# Shaping a minibinder against glutathione peroxidase

Glutathione peroxidase is an enzyme that reduces peroxides, protecting cells from oxidative damage. The site considered here is mostly loops, with exposed hydrophobic side chains among polar ones.

The target sequence: MTLSDFSINDTHGKHIPLSCFNGQVLLISNTASECSFTKQYAELEALHQRYYSEGLIVIGFPCNQFGKQEPKSNDEILDFCQKNYGVTFLLSEKINVNGVHADPLWQWVTEEKPGIFATTQIKWNFSKFLIDRNGKVVGRYGPLTQPKKLSTHIEELLKQ

The starting binder, a helical protein of 75 residues: QRLPTYEEVKQELEEGQVYKKELLKSGDKESARKLIRDYIRLFRRNPKILEEVIKKSKKGNSRKEIEEMIKKLEQ

Predicted complex (target, then binder):
């Protein structure tokens, strides 16, 4: 399977096949608006602004599975992110990343790029994955890795 | 499976401590206890890998530091 086999819904329920991003580099993250890491929205937006014209697509996936830190509706999440962090990158509808109801894209990225000791489970808000221009999962980062630290890897992938 | 670096093991334990603190701050003690158990199980299931990581680090205190971080997480 590759990235192009998956789709998402945005915060309004619009279906977006990820094949529309073929040839681009994707940075995806599971997000939460009531988390101690929520300021990472601003760093994700900075990456989006810096690299969008070069082929970076940033997608945030609101998720309530960690500490119940995303209780808002999809509309409230969008409003919060836009007003408080100036987010202009794509946000999906609220999803699960772990368990029997986990979003298929997230099941795939965690199996393609396991964490330490070959674990697949997402452990907290603001985990991050990089997907290269060929739709291959090439990076997995935990919440303590700030988005700004990904710039070098992103630049390497964009040159391919 | 790839051998993690000493720094990757340290970062995993640091992240676990942050997650535990967030859960305890919210009053969710049952989720905090589950997270602690899952983390300890993760490291207990990989003792040979941890020994290799410690040996490869070439730091004199790496075993002590990892053991202290695991103990702190259990508290």
């Amino acid at each position: 399977m590759t990235l192009s086999d998956f789709s998402i819904n945005d915060t309004h329920g619009k279906h977006i096949p990820l094949s529309c991003f073929n040839g681009q580099v994707l940075l995806i993250s599971n997000t939460a608006s009531e988390c101690s890491f929520t300021k990472q929205y601003a760093e994700l937006e900075a990456l989006h602004q810096r690299y969008y014209s070069e082929g970076l697509i940033v997608i945030g996936f609101p998720c309530n599975q960690f500490g119940k830190q995303e209780p808002k509706s999809n509309d409230e999440i969008l409003d919060f992110c836009q007003k408080n962090y100036g987010v202009t990158f794509l946000l999906s509808e609220k999803i699960n990343v772990n368990g029997v109801h986990a979003d298929p894209l997230w099941q795939w990225v965690t199996e393609e790029k396991p964490g330490i000791f070959a674990t697949t489970q997402i452990k907290w808000n603001f985990s991050k994955f990089l997907i290269d221009r060929n739709g291959k999962v090439v990076g997995r980062y935990g919440p303590l890795t700030q988005p700004k630290k990904l710039s070098t890897h992103i630049e390497e992938l964009l040159k391919q | 499976q790839r051998l993690p670096t000493y720094e990757e093991v340290k970062q995993e334990l640091e992240e676990g401590q942050v997650y535990k603190k967030e859960l305890l701050k919210s009053g969710d003690k049952e989720s905090a206890r589950k997270l602690i158990r899952d983390y300890i199980r993760l490291f207990r299931r990989n003792p040979k890998i941890l020994e290799e990581v410690i040996k490869k680090s070439k730091k004199g205190n790496s075993r002590k530091e990892i053991e202290e971080m695991i103990k702190k997480l259990e508290q």

The binder's first helix runs past the target's F37, K123, W124 and P143 to T145. Its second and third helices, with the loop between them, gather around the target's I116 and F117.

Every structure and outcome here comes from computation, and no affinity has been measured. Each round changes the best design so far, the parent, and is compared with it.

## The L144 loop and the F117 patch

Does Q11L loosen the binder's predicted hold on the target? No, the modelled hold becomes firmer. On the binder's first helix, Q11 makes a hydrogen bond to the target's T145, whereas L11 packs against neighbouring L144. Covering an exposed leucine is plausibly worth more than a hydrogen bond that water could also supply. Q11L is carried forward.

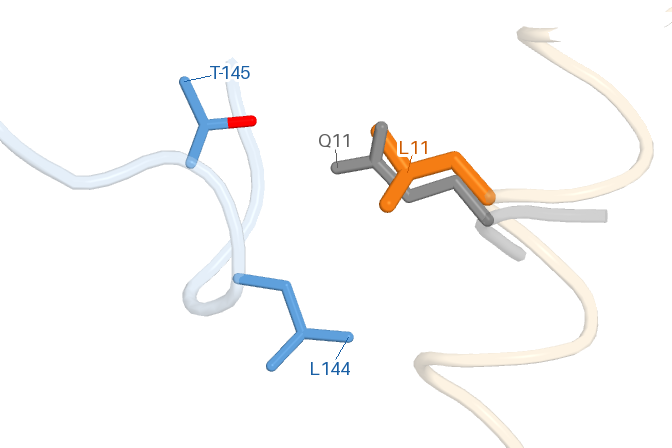
Q11L beside the target's L144 and T145, with the old side chain in gray, the new one in orange and target residues in blue. These views use one predicted model apiece and draw its polar contacts as dashes; the discussion ignores those that don't recur across predictions.

Does P4F+E15V improve predicted binding? No, it makes it far worse. In the parent, P4 in the binder's opening loop rests on the target's I116, while E15 on the first helix lies against G142 and L144 and hydrogen-bonds to the L144 backbone. The variant cannot be placed on the target with confidence, so there are no new contacts to read, and neither change can be singled out.

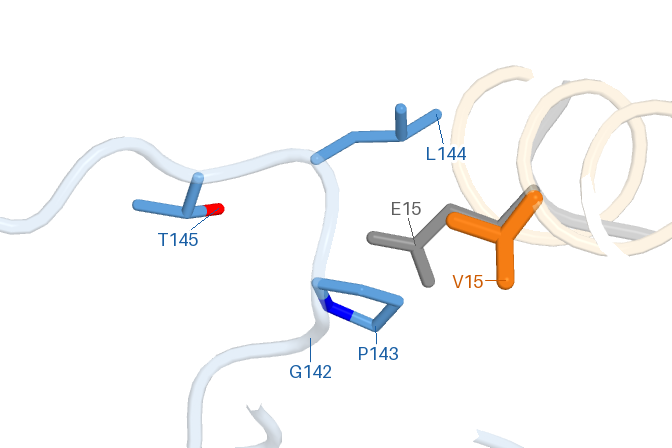
E15V with the target's G142, P143, L144 and T145.

Is the F43V variant predicted to be the better binder? No, it is predicted to be much worse. From the second helix, both F43 and V43 touch the target's F117. The surroundings shift, though: the binder's E12 and L50 meet F117 as I49 leaves it. A small valine probably cannot replace the broad face of an aromatic ring.

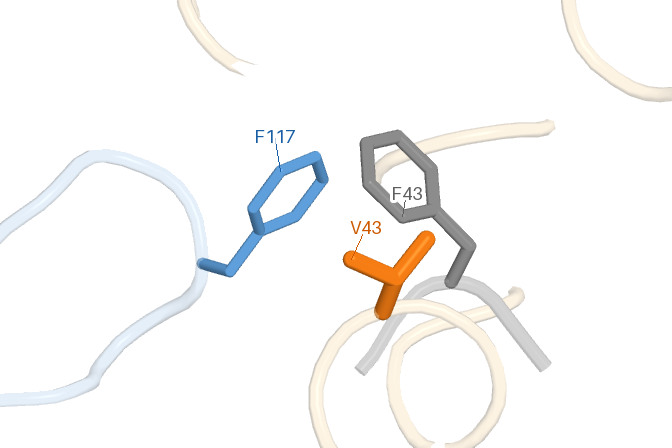
F43V next to the target's F117.

## Along the first helix

Does E15A make the modelled association less stable? No, stability is about the same. A15 still touches the target's L144 but gives up the backbone hydrogen bond and the G142 contact, and the binder's V18 also slips off L144. That hydrogen bond appears dispensable, so its loss alone is unlikely to explain P4F+E15V. With no gain, the parent keeps E15.

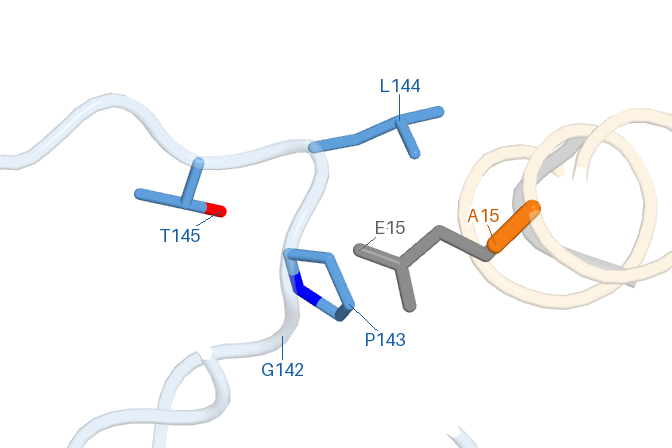
E15A alongside the target's G142 to T145.

Is the E22D variant expected to bind worse than the parent? Yes, worse. Like E22, D22 lies against the target's W124, and it adds a hydrogen bond to Q69. Elsewhere, the binder's L42 loses touch with the target's T119. Aspartate is one carbon shorter, so it may cover the tryptophan less well or pull the binder slightly out of place.

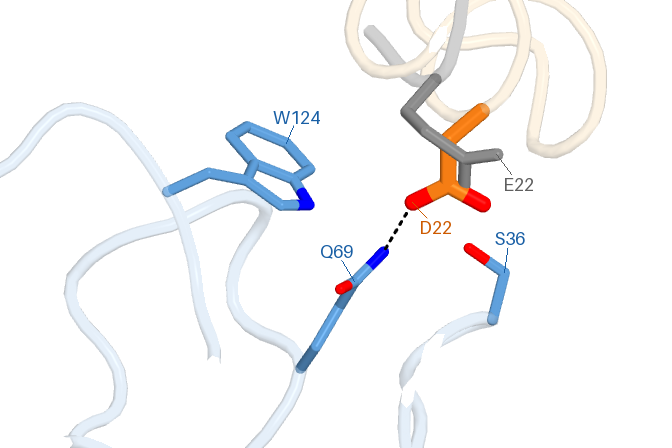
E22D among the target's S36, Q69 and W124.

Does E14K weaken the binder's computed grip? No, the grip is essentially unaffected. Glutamate and lysine both only graze the target's L144. Reversing the charge seems to matter little at the rim of the interface, and the parent stays as it is.

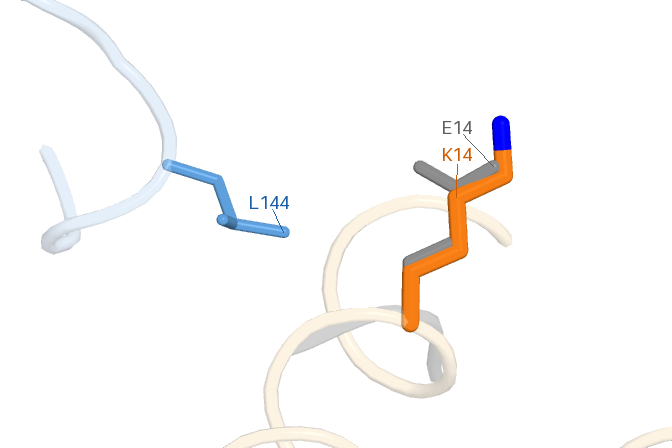
E14K near the target's L144.

## Around K123, W124 and their neighbours

Does Y19H+F43Y improve modelled binding? No, it makes it much worse. Y19, on the binder's first helix, lies against the target's K123, W124 and P143, and H19 keeps only W124 and P143. Y43 retains the F117 contact and also reaches I116. Histidine leaves the lysine uncovered, while tyrosine brings a hydroxyl into a greasy patch; either could be costly.

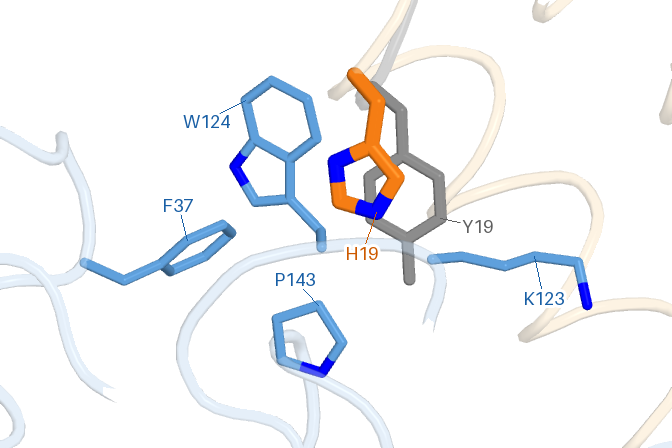
Y19H with the target's F37, K123, W124 and P143.

Is E12Q+L42I predicted to make the better binder? No, a far worse one. On the first helix, Q12 still touches the target's I116, but being neutral it cannot keep E12's salt bridge to K123. On the second, I42 meets F117 and T119 just as L42 does. The binder's E15 also loses its hydrogen bond to the L144 backbone. The salt bridge is the natural suspect, although isoleucine's different branching may contribute.

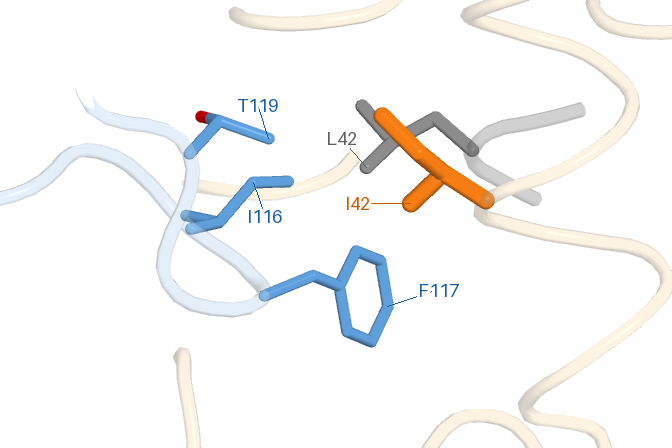
L42I beside the target's I116, F117 and T119.

Does E14R destabilize the predicted complex? No, its stability hardly moves. Arginine, like the glutamate it replaces, just brushes the target's L144. Together with E14K, this suggests the position is indifferent to the sign of its charge. E14 stays.

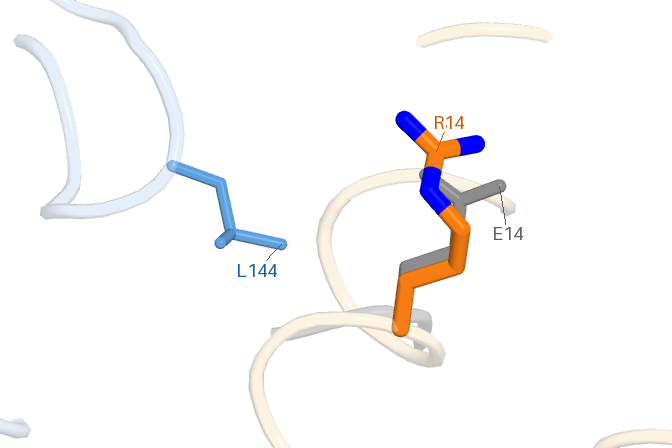
E14R near the target's L144.

Is the Y19W variant a poorer binder than the parent in the model? Yes, far poorer. W19 keeps tyrosine's contacts with the target's K123 and W124 and adds a hydrogen bond to the K123 backbone, but no longer touches P143. The larger ring may be too bulky to sit comfortably here, at a cost the new bond does not repay.

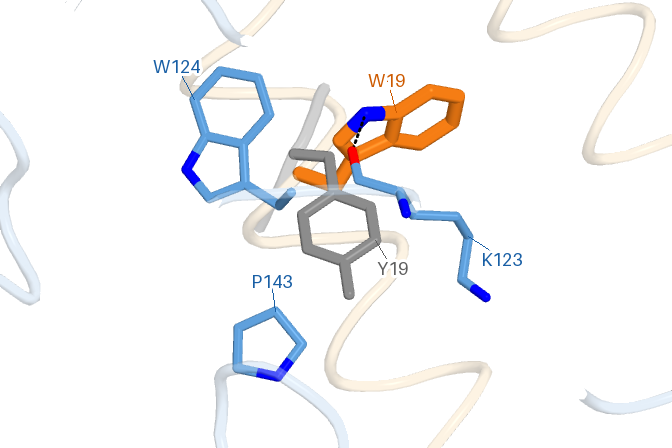
Y19W against the target's K123, W124 and P143.

Does Y39A+N46Q reduce the binder's predicted hold? Yes, the hold is reduced. Y39 on the second helix leans on the target's K123, whereas A39 makes no lasting contact. In the following loop, Q46 touches F117 as N46 does, and the binder's L50 joins it there. Uncovering the lysine's hydrocarbon stem is a plausible cost, but the two changes cannot be separated.

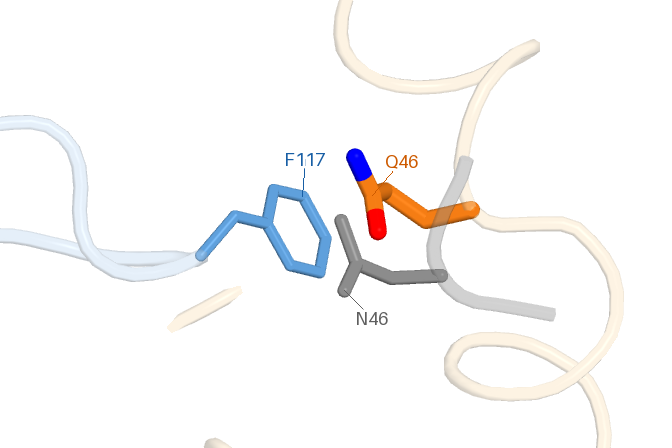
N46Q next to the target's F117.

Does Y19I+I49R improve computed binding? Yes. I19 keeps the target's K123 and W124 while letting go of P143, and on the third helix R49 packs against F117 as I49 does. Around them, the binder's E12 now packs on K123, and L42 and F43 reach I116.

A compact hydrophobic residue at 19 may let the helices settle closer, and arginine can lay its flat, charged end on an aromatic ring. The credit belongs to the pair, and both are carried forward. Since I19 also lacks the P143 contact, that loss alone is a poor explanation for Y19W.

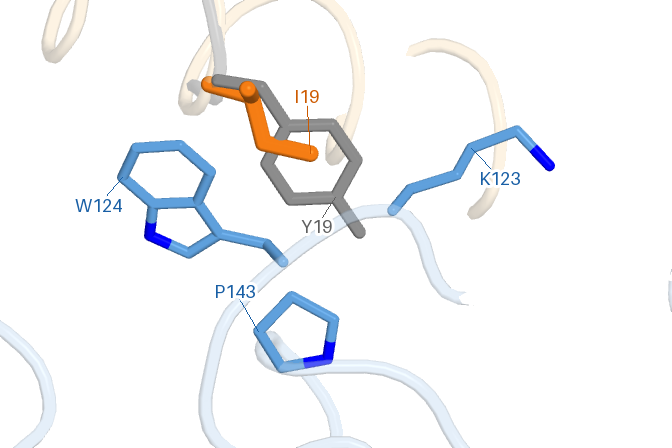
Y19I with the target's K123, W124 and P143.

## Around I116 and F117, and back to W124

Is the E8M variant predicted to bind better than this new parent? No, the two are comparable. E8, early in the first helix, scarcely reaches the target's I116, while M8 packs against it. The contacts do not explain why this sensible hydrophobic pairing brings no gain, and E8 is kept.

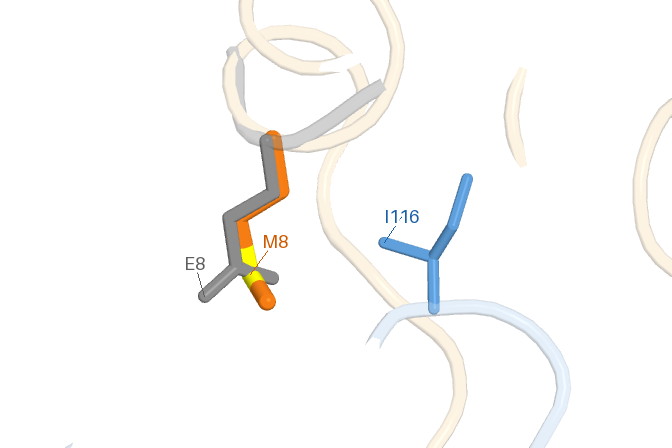
E8M beside the target's I116.

Does R49W make the association less stable in the model? Yes, it becomes less stable. Both residues touch the target's F117, but with tryptophan the binder's Y39 loses K123, L42 loses T119 and F43 loses I116. The rigid double ring may push the second helix away, where a flexible arginine can adapt.

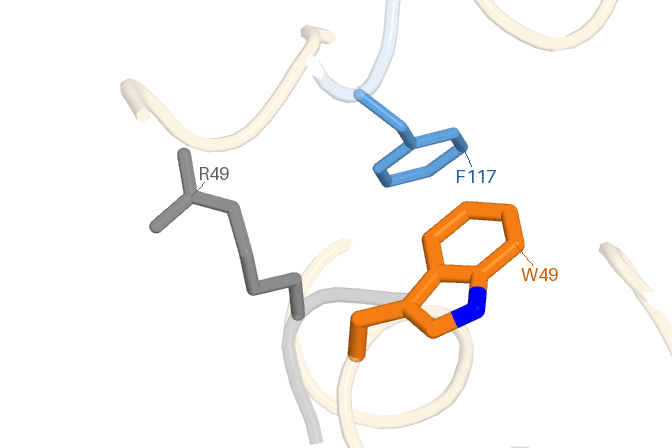
R49W against the target's F117.

Is E22D+L50F expected to bind worse than the parent? Yes, worse. This time D22 hydrogen-bonds to the target's S36 and gives up the packing on W124. On the third helix, F50 only skims F117, as L50 does. The binder's L42 again loses T119, and F43 loses I116. The result echoes E22D alone, so aspartate is the likelier cause, though L50F may share the blame.

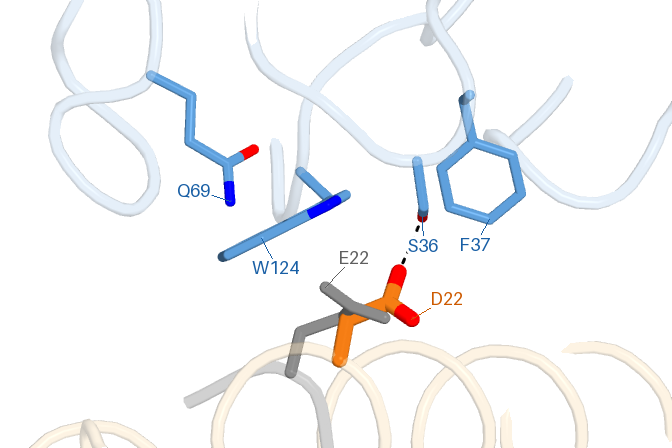
E22D with the target's S36, F37, Q69 and W124.

Does L42F+N46Q loosen the modelled grip? Yes, the grip weakens. The binder's L42 nestles among the target's I116, F117 and T119, but F42 touches only T119. Q46 keeps the F117 contact of N46. The ring probably fits this niche poorly, although N46Q appears in both this and an earlier unfavourable pair and cannot be cleared.

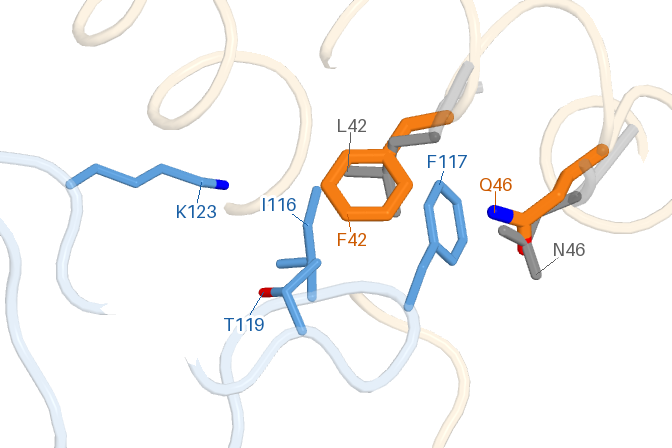
L42F and N46Q with the target's I116, F117, T119 and K123.

Does I19V+L50Y improve predicted binding? No, it makes it worse. V19 still meets the target's K123 and W124, while Y50 loses even leucine's faint touch on F117. Other contacts reshuffle: the binder's E12 and Y39 gain F117 and E15 gains K123, but P4 loses F117, L42 loses I116 and E12 stops packing on K123. Valine may underfill its space, or tyrosine may disturb the third helix.

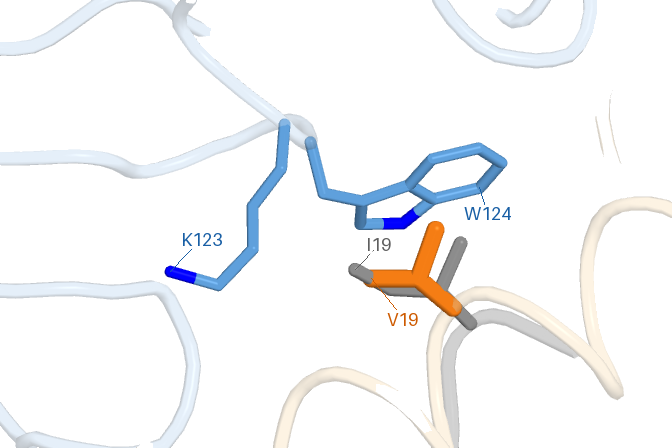
I19V beside the target's K123 and W124.

## What the target wants

The best design overall is Q11L+Y19I+I49R. It is predicted to bind better than the start, and its interface is modelled with confidence.

Its sequence: QRLPTYEEVKLELEEGQVIKKELLKSGDKESARKLIRDYIRLFRRNPKRLEEVIKKSKKGNSRKEIEEMIKKLEQ

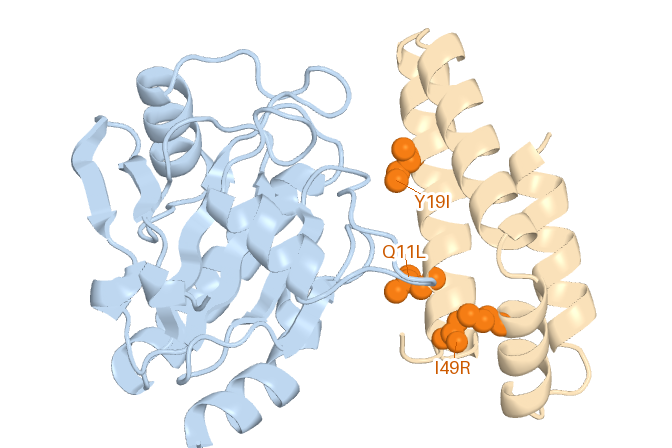
The whole final complex, with the target in pale blue, the binder in pale orange and the side chains that differ from the start as orange spheres.

The predictions favor a close-fitting cover for the target's I116 and F117. Binder position 43 appears to need phenylalanine's ring, and leucine is the best-supported choice at 42, with P4 and N46 completing the surround. At 49, arginine does better than tryptophan.

Around the target's K123 and W124, they favor a medium-sized hydrophobic residue at binder position 19, with isoleucine succeeding in the company of R49. Glutamate at 22 does better than aspartate. E12's salt bridge and Y39's packing on K123 look worth keeping, though each was removed only alongside another change. At the target's L144, leucine at binder position 11 is preferred to glutamine, while positions 14 and 15 tolerate some variation, as does 8 near I116.

The modelled results argue against tryptophan at 19 or 49, valine at 43 and aspartate at 22. They also caution against treating every new contact as progress: extra hydrogen bonds from W19 and D22 come with weaker predicted binding, and extra packing from M8 brings no gain. What this surface seems to reward is side chains sized to let the whole binder sit snugly.